# Substitutions in a minibinder against a sigma-70 region 4 domain protein

The target is an RNA polymerase sigma factor 70 region 4 type 2 domain-containing protein from Mycobacteriaceae.

Target sequence: MDSGKPAADRETMAGAPRHLAPGRAAVAAALTQLPVEQRDLLRRAYYDGWSTQQIAADLEMAEVSVKTQLHYALRALQQGLQSVRTLP

Starting binder: PNRNRPMRRYLRRQLRPIFKKWLLSVKERIKEVGGVDDEKALKLIDEMVESILDAFDEYIKMWA

Predicted structure:
């Protein structure tokens, strides 16, 4: 994480408070464990700002299937956090 | 891209309890590492949740 950020990110990056960095690493690890399809849906919905209707149209899926897969992605993240119990 | 990003707001609302529940499950470890009592640990957990949520955009980008 060397992309440089405003003052708040300075606290998170090089001199990050020790109590915050391990939690962020655990979440990043849990996200890496998600199936690529679920990560793609999260990226489109969360980062790119797509609606479930837009995602459904682009991926040629039923909109209900997109909603279901997003739900599964959140469940998988929750379960992955439980398996990565690494606060040092 | 949709500047308003209502799905982002929705997903953040769903993610907050997921992250908080997990951090609460490791609260005793947080207390040990931080050298703090229960009340301070709960405040710290809220800060950790916000920190993780603020960085979530970057976590998603790591997969691109």
């Amino acid at each position: 994480m060397d992309s440089g950020k405003p003052a708040a990110d300075r606290e998170t990056m090089a001199g990050a408070p020790r109590h915050l960095a391990p939690g962020r690493a655990a979440v990043a690890a849990a996200l890496t464990q998600l199936p690529v399809e679920q990560r793609d849906l999260l990226r489109r919905a969360y980062y790119d700002g797509w609606s479930t209707q837009q995602i459904a149209a682009d991926l040629e899926m039923a909109e209900v299937s997109v909603k279901t897969q997003l739900h599964y992605a959140l469940r998988a993240l929750q379960q992955g956090l439980q398996s990565v119990r690494t606060l040092p | 891209p949709n500047r308003n990003r209502p799905m982002r707001r929705y997903l953040r609302r769903q993610l907050r309890p997921i992250f908080k529940k997990w951090l609460l499950s490791v609260k005793e470890r947080i207390k040990e590492v931080g050298g703090v009592d229960d009340e301070k640990a709960l405040k710290l957990i809220d800060e950790m949740v916000e920190s993780i949520l603020d960085a979530f955009d970057e976590y998603i980008k790591m997969w691109a």

All structures and binding outcomes here are computed predictions, with none of these binders made or measured.

## 1. G34Y

Binder Gly34, in helix 1, has no consistent contact with the target. Tyrosine is expected to enhance affinity, and this variant becomes the working design, the reference until another surpasses it. The new side chain lies against target His19 and hydrogen-bonds to its backbone, probably extending the interface to a spot glycine cannot reach.

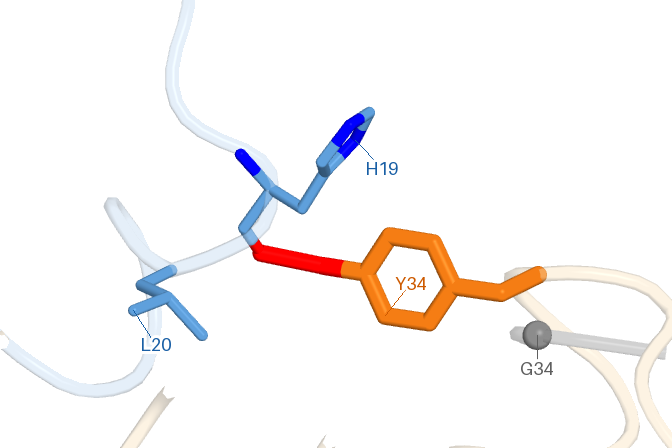
G34Y beside target His19 and Leu20, with the old residue gray, the new side chain orange and target residues blue. Here and below, any dashes link polar atoms that lie close in one sampled model; the text counts only contacts that most of the models share.

## 2. W63N

Binder Trp63, at the end of helix 2, rests against target Leu31 and Arg39. Asparagine leaves predicted binding about the same and is not kept. It retains Leu31 and forms hydrogen bonds with target Thr32 and Arg39, perhaps offsetting the lost ring surface.

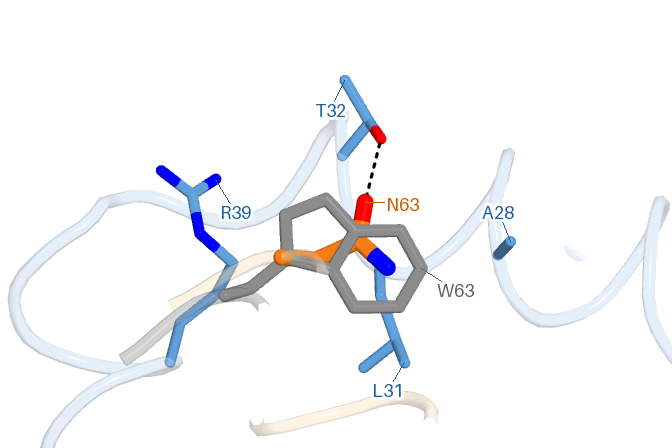
W63N near target Leu31, Thr32 and Arg39.

## 3. W22I

In helix 1, binder Trp22 covers target Gly23, Ala26 and Leu81 and hydrogen-bonds to the backbone of Leu81 and Val84. The isoleucine variant is far less likely to bind, by the model. It cannot be placed reliably on the target, suggesting that a short, branched side chain cannot span this site.

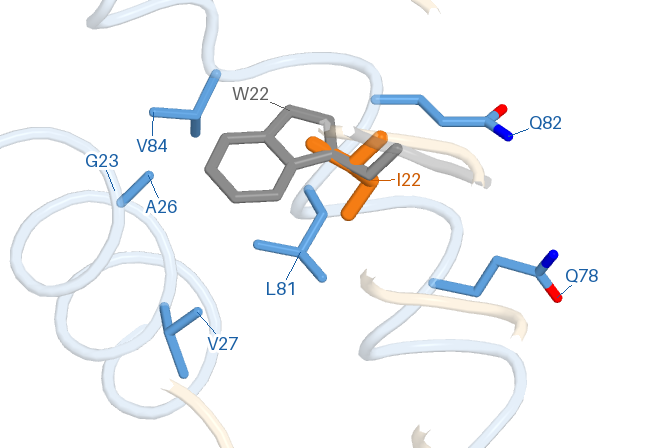
W22I superimposed on the earlier design's pose, near target Gly23, Ala26, Leu81 and Val84.

## 4. W22F

Phenylalanine replaces the same tryptophan over target Ala26 and Leu81. Predicted affinity is essentially unchanged, and Trp22 stays. The smaller ring touches both residues and target Arg85 without the hydrogen bonds, so a broad aromatic face seems to matter more than the indole nitrogen.

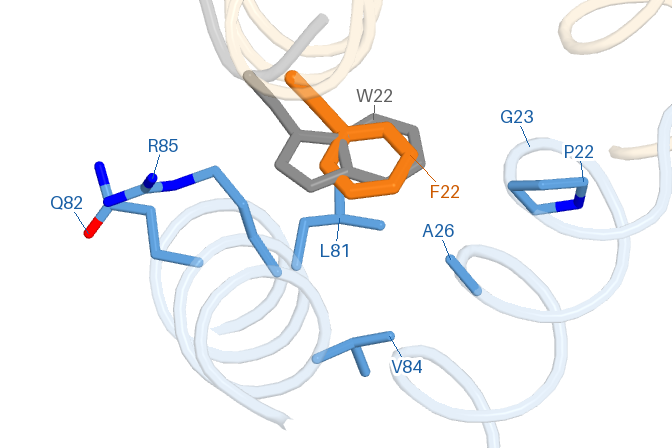
W22F beside target Ala26, Leu81 and Arg85.

## 5. W63M

Binder Trp63, against target Leu31 and Arg39, now becomes methionine. This is a predicted gain and joins the working design. Met63 has the same partners, and a few contacts elsewhere disappear, so the contacts do not explain the improvement. A flexible side chain may simply fit more easily.

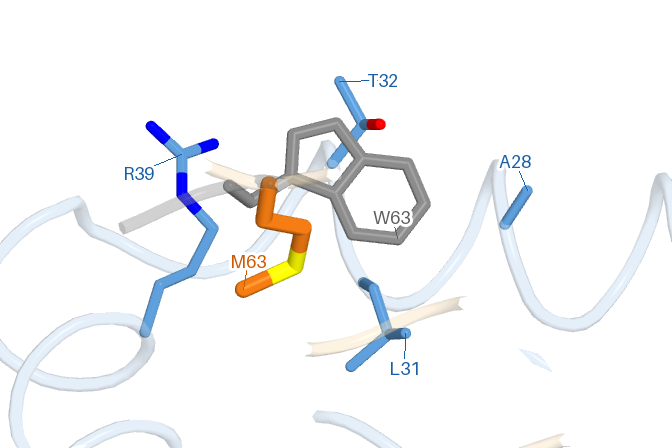
W63M near target Leu31 and Arg39.

## 6. L11W

Binder Leu11, in helix 1, sits among target Ala45, Tyr46 and Leu74. Tryptophan is expected to reduce affinity sharply. No dependable bound arrangement emerges, most likely because the indole is too large for a hydrophobic space that accommodates leucine.

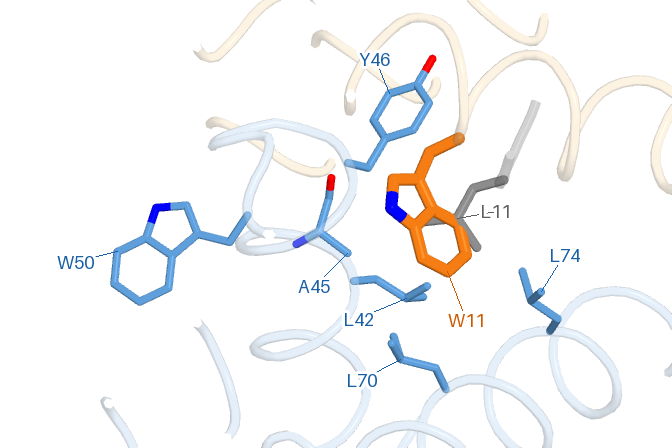
L11W among target Ala45, Tyr46 and Leu74.

## 7. L53S

Binder Leu53, in helix 2, only grazes target Tyr46. Serine brings a large predicted loss, leaving the complex poorly defined. So slight a contact cannot account for this. The leucine may support the binder's own hydrophobic core, which a small polar residue would weaken.

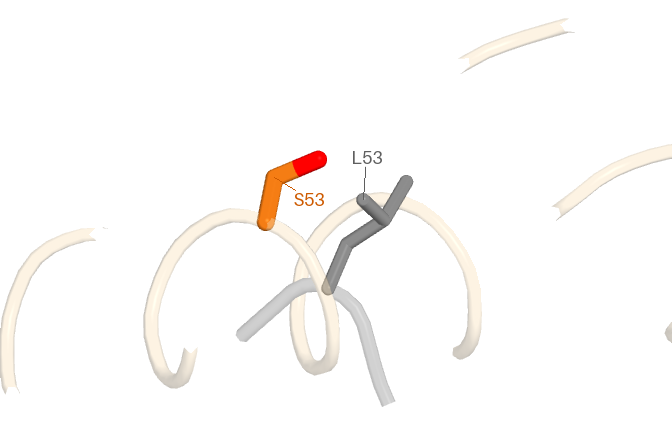
L53S, with no target residue close enough to be drawn.

## 8. K61E

Binder Lys61, late in helix 2, lies against target Tyr47. The glutamate variant scores below the working design. Glu61 keeps that contact and even adds a hydrogen bond to the tyrosine, so the contacts offer no explanation, though the charge reversal may be unfavorable.

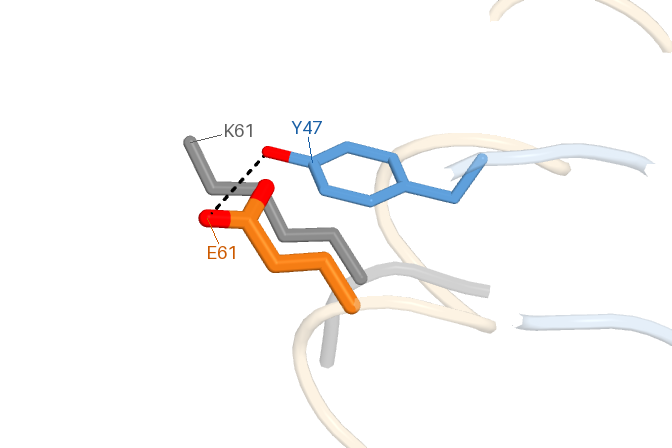
K61E beside target Tyr47.

## 9. D57I

One helical turn earlier, binder Asp57 touches target Tyr46. By the model, isoleucine makes binding much less likely. Yet Ile57 reaches both target Tyr46 and Tyr47, and binder Arg8 gains a hydrogen bond to the latter's backbone. These additions leave the loss unexplained; perhaps the carboxylate helps organize the binder's arginines.

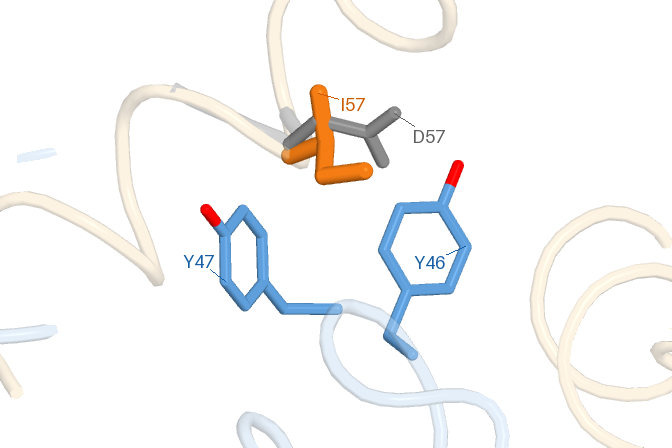
D57I near target Tyr46 and Tyr47, with the old binder superimposed on the new pose.

## 10. I52M

Midway along helix 2, binder Ile52 makes only glancing contact with target Pro22 and Val27. Methionine scores above it and is carried forward. Met52 settles against target Gly23 and Val27, while binder Leu44, Glu47 and Met48 engage target His19, although binder Tyr59 loses some contacts. The longer, unbranched chain probably reaches this surface better.

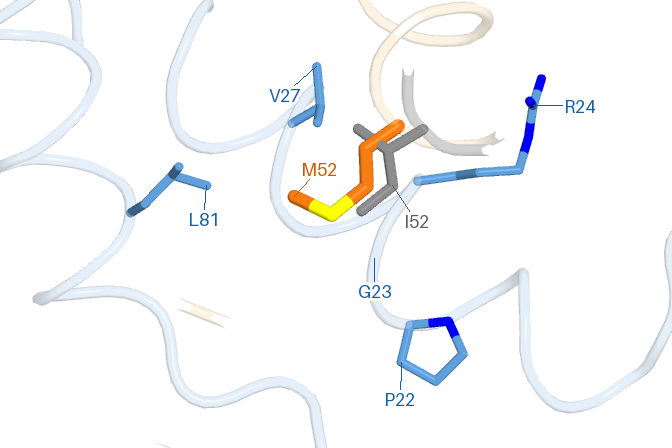
I52M near target Pro22, Gly23 and Val27.

## 11. R8F

Binder Arg8, early in helix 1, leans on target Tyr46. Phenylalanine makes no clear difference to predicted affinity and is not adopted. Its ring meets the same tyrosine, suggesting that side-chain surface can serve here without a positive charge.

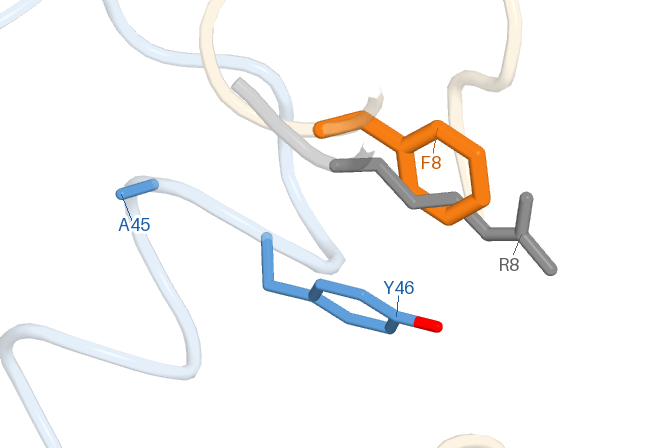
R8F beside target Ala45 and Tyr46.

## 12. K21N

Binder Lys21, in helix 1, just brushes target Gln78. With asparagine the variant scores about level with the working design, which keeps lysine. Asn21 finds no regular partner on the target, consistent with a peripheral position that contributes little.

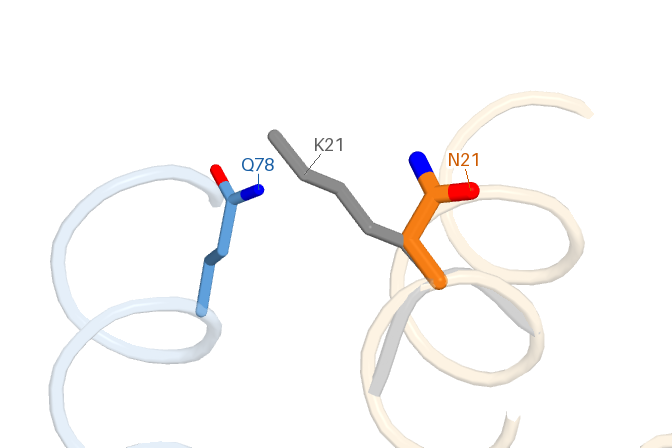
K21N near target Gln78.

## 13. F56A

From helix 2, binder Phe56 contacts target Val27, Leu31, Leu42, Tyr46 and Leu77. Trimming it to alanine causes a severe predicted loss. The methyl group scarcely reaches Val27 and Leu31, and binder Arg12 loses its hydrogen bond to target Tyr46. Removing the ring probably leaves a hydrophobic cavity at the center of the interface.

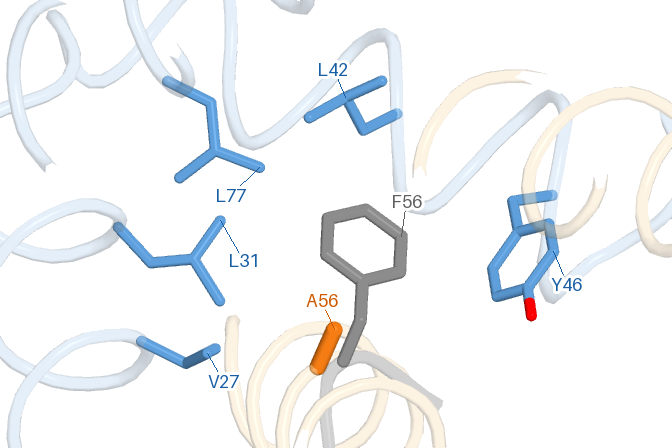
F56A among target Val27, Leu31, Leu42, Tyr46 and Leu77.

## 14. I60F

A turn further along, binder Ile60 meets target Leu42, Arg43 and Tyr46. Phenylalanine is predicted to bind about as well, so isoleucine remains. The ring adds target Leu31, Arg39 and Tyr47 but gives up Tyr46, while binder Met63 loses Leu31. Packing seems to be redistributed with no net benefit.

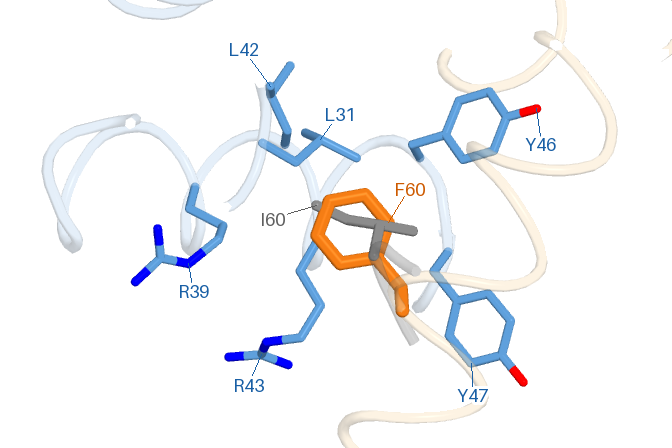
I60F among target Leu31, Arg39, Leu42, Arg43, Tyr46 and Tyr47.

## 15. M63F

Binder Met63 lies against target Leu31 and Arg39. Phenylalanine leaves expected affinity much as it is, and methionine is retained. The ring has the same partners, so this site appears to accept either of these hydrophobic side chains, both smaller than tryptophan.

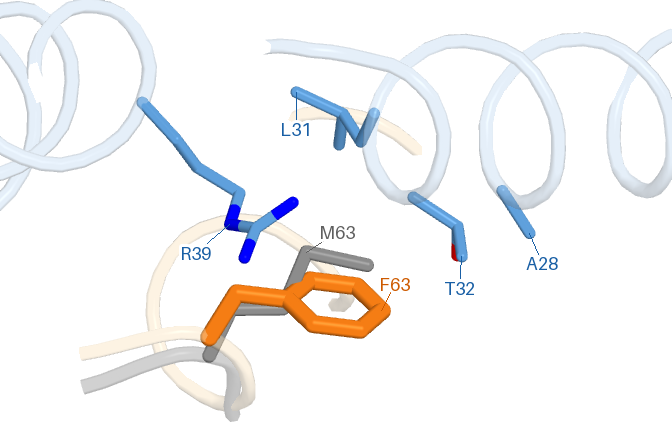
M63F near target Leu31 and Arg39.

## 16. R12W

In helix 1, binder Arg12 both touches target Tyr46 and hydrogen-bonds to it. Tryptophan is expected to reduce affinity. The contact survives without the hydrogen bond, and binder Phe56 loses target Val27. The rigid indole probably cannot position its donor as arginine does.

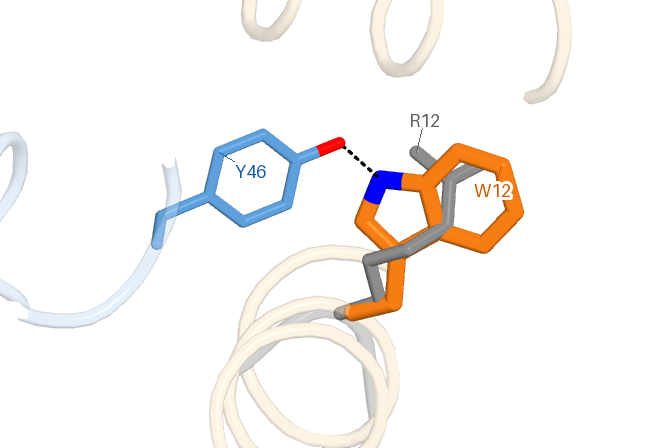
R12W beside target Tyr46.

## 17. R8E

Binder Arg8, against target Tyr46, now becomes glutamate. The variant scores far below the working design and has no trustworthy placement on the target. Since phenylalanine is tolerated, losing the positive charge is unlikely to be the whole cause. A short, acidic side chain probably suits this aromatic neighborhood poorly.

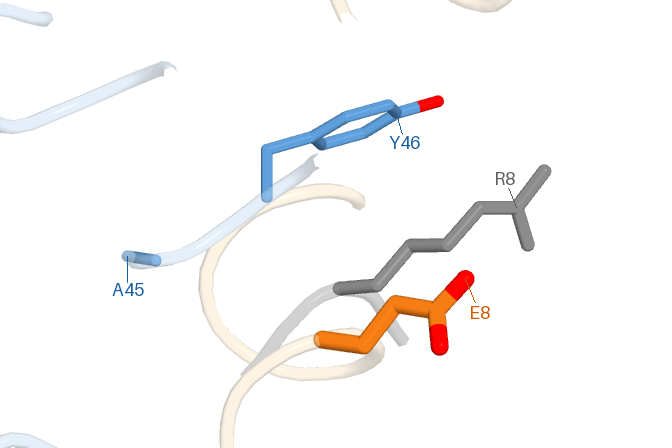
R8E superimposed on the earlier design's pose, near target Ala45 and Tyr46.

## 18. M52T

Binder Met52 spans target Gly23 and Val27. Substituting threonine gives a predicted loss. Thr52 keeps only Gly23, and the hydrogen bond from binder Glu47 to target His19 disappears as nearby contacts shift. Like isoleucine, threonine is β-branched and shorter than methionine, supporting the idea that reach matters here.

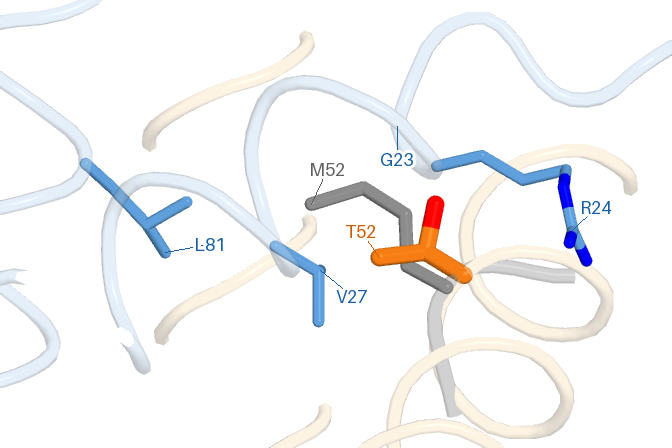
M52T near target Gly23 and Val27.

## The final design

The best design carries G34Y, W63M and I52M, and by the model it is far more likely to bind than the starting binder.

Final binder: PNRNRPMRRYLRRQLRPIFKKWLLSVKERIKEVYGVDDEKALKLIDEMVESMLDAFDEYIKMMA

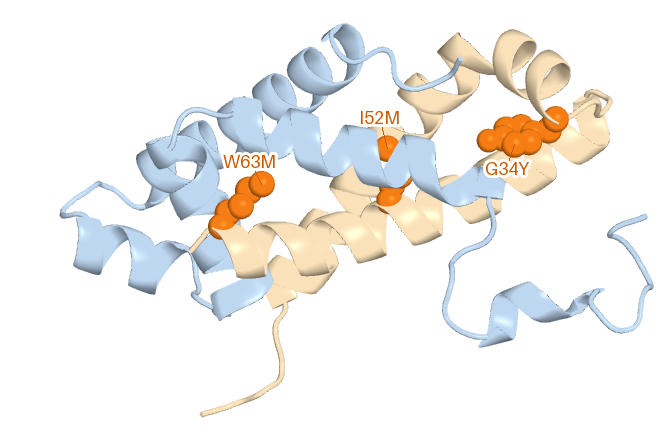
The final complex, with the target pale blue, the binder pale orange and the side chains changed by G34Y, I52M and W63M as orange spheres.

## What this target wants from a binder

The predictions favor hydrophobic anchors on both binder helices: Phe56 in the pocket around target Val27, Leu31 and Tyr46, an aromatic ring at position 22 against target Ala26 and Leu81, and a leucine-sized residue at 11 beside target Ala45 and Leu74.

Around these, they favor methionine's reach at binder position 52, tyrosine at 34 against target His19, and methionine or phenylalanine at 63. Near target Tyr46 and Tyr47, they favor keeping binder Arg12, Asp57 and Lys61, along with Leu53, which may support the fold. Binder position 8 tolerates arginine or phenylalanine, 60 isoleucine or phenylalanine, and 21 lysine or asparagine.

In the binder, the predictions argue against removing the rings at 22 or 56, crowding 11, placing glutamate at 8 or 61, making 53 small and polar, or making 57 hydrophobic, even when a substitution adds contacts.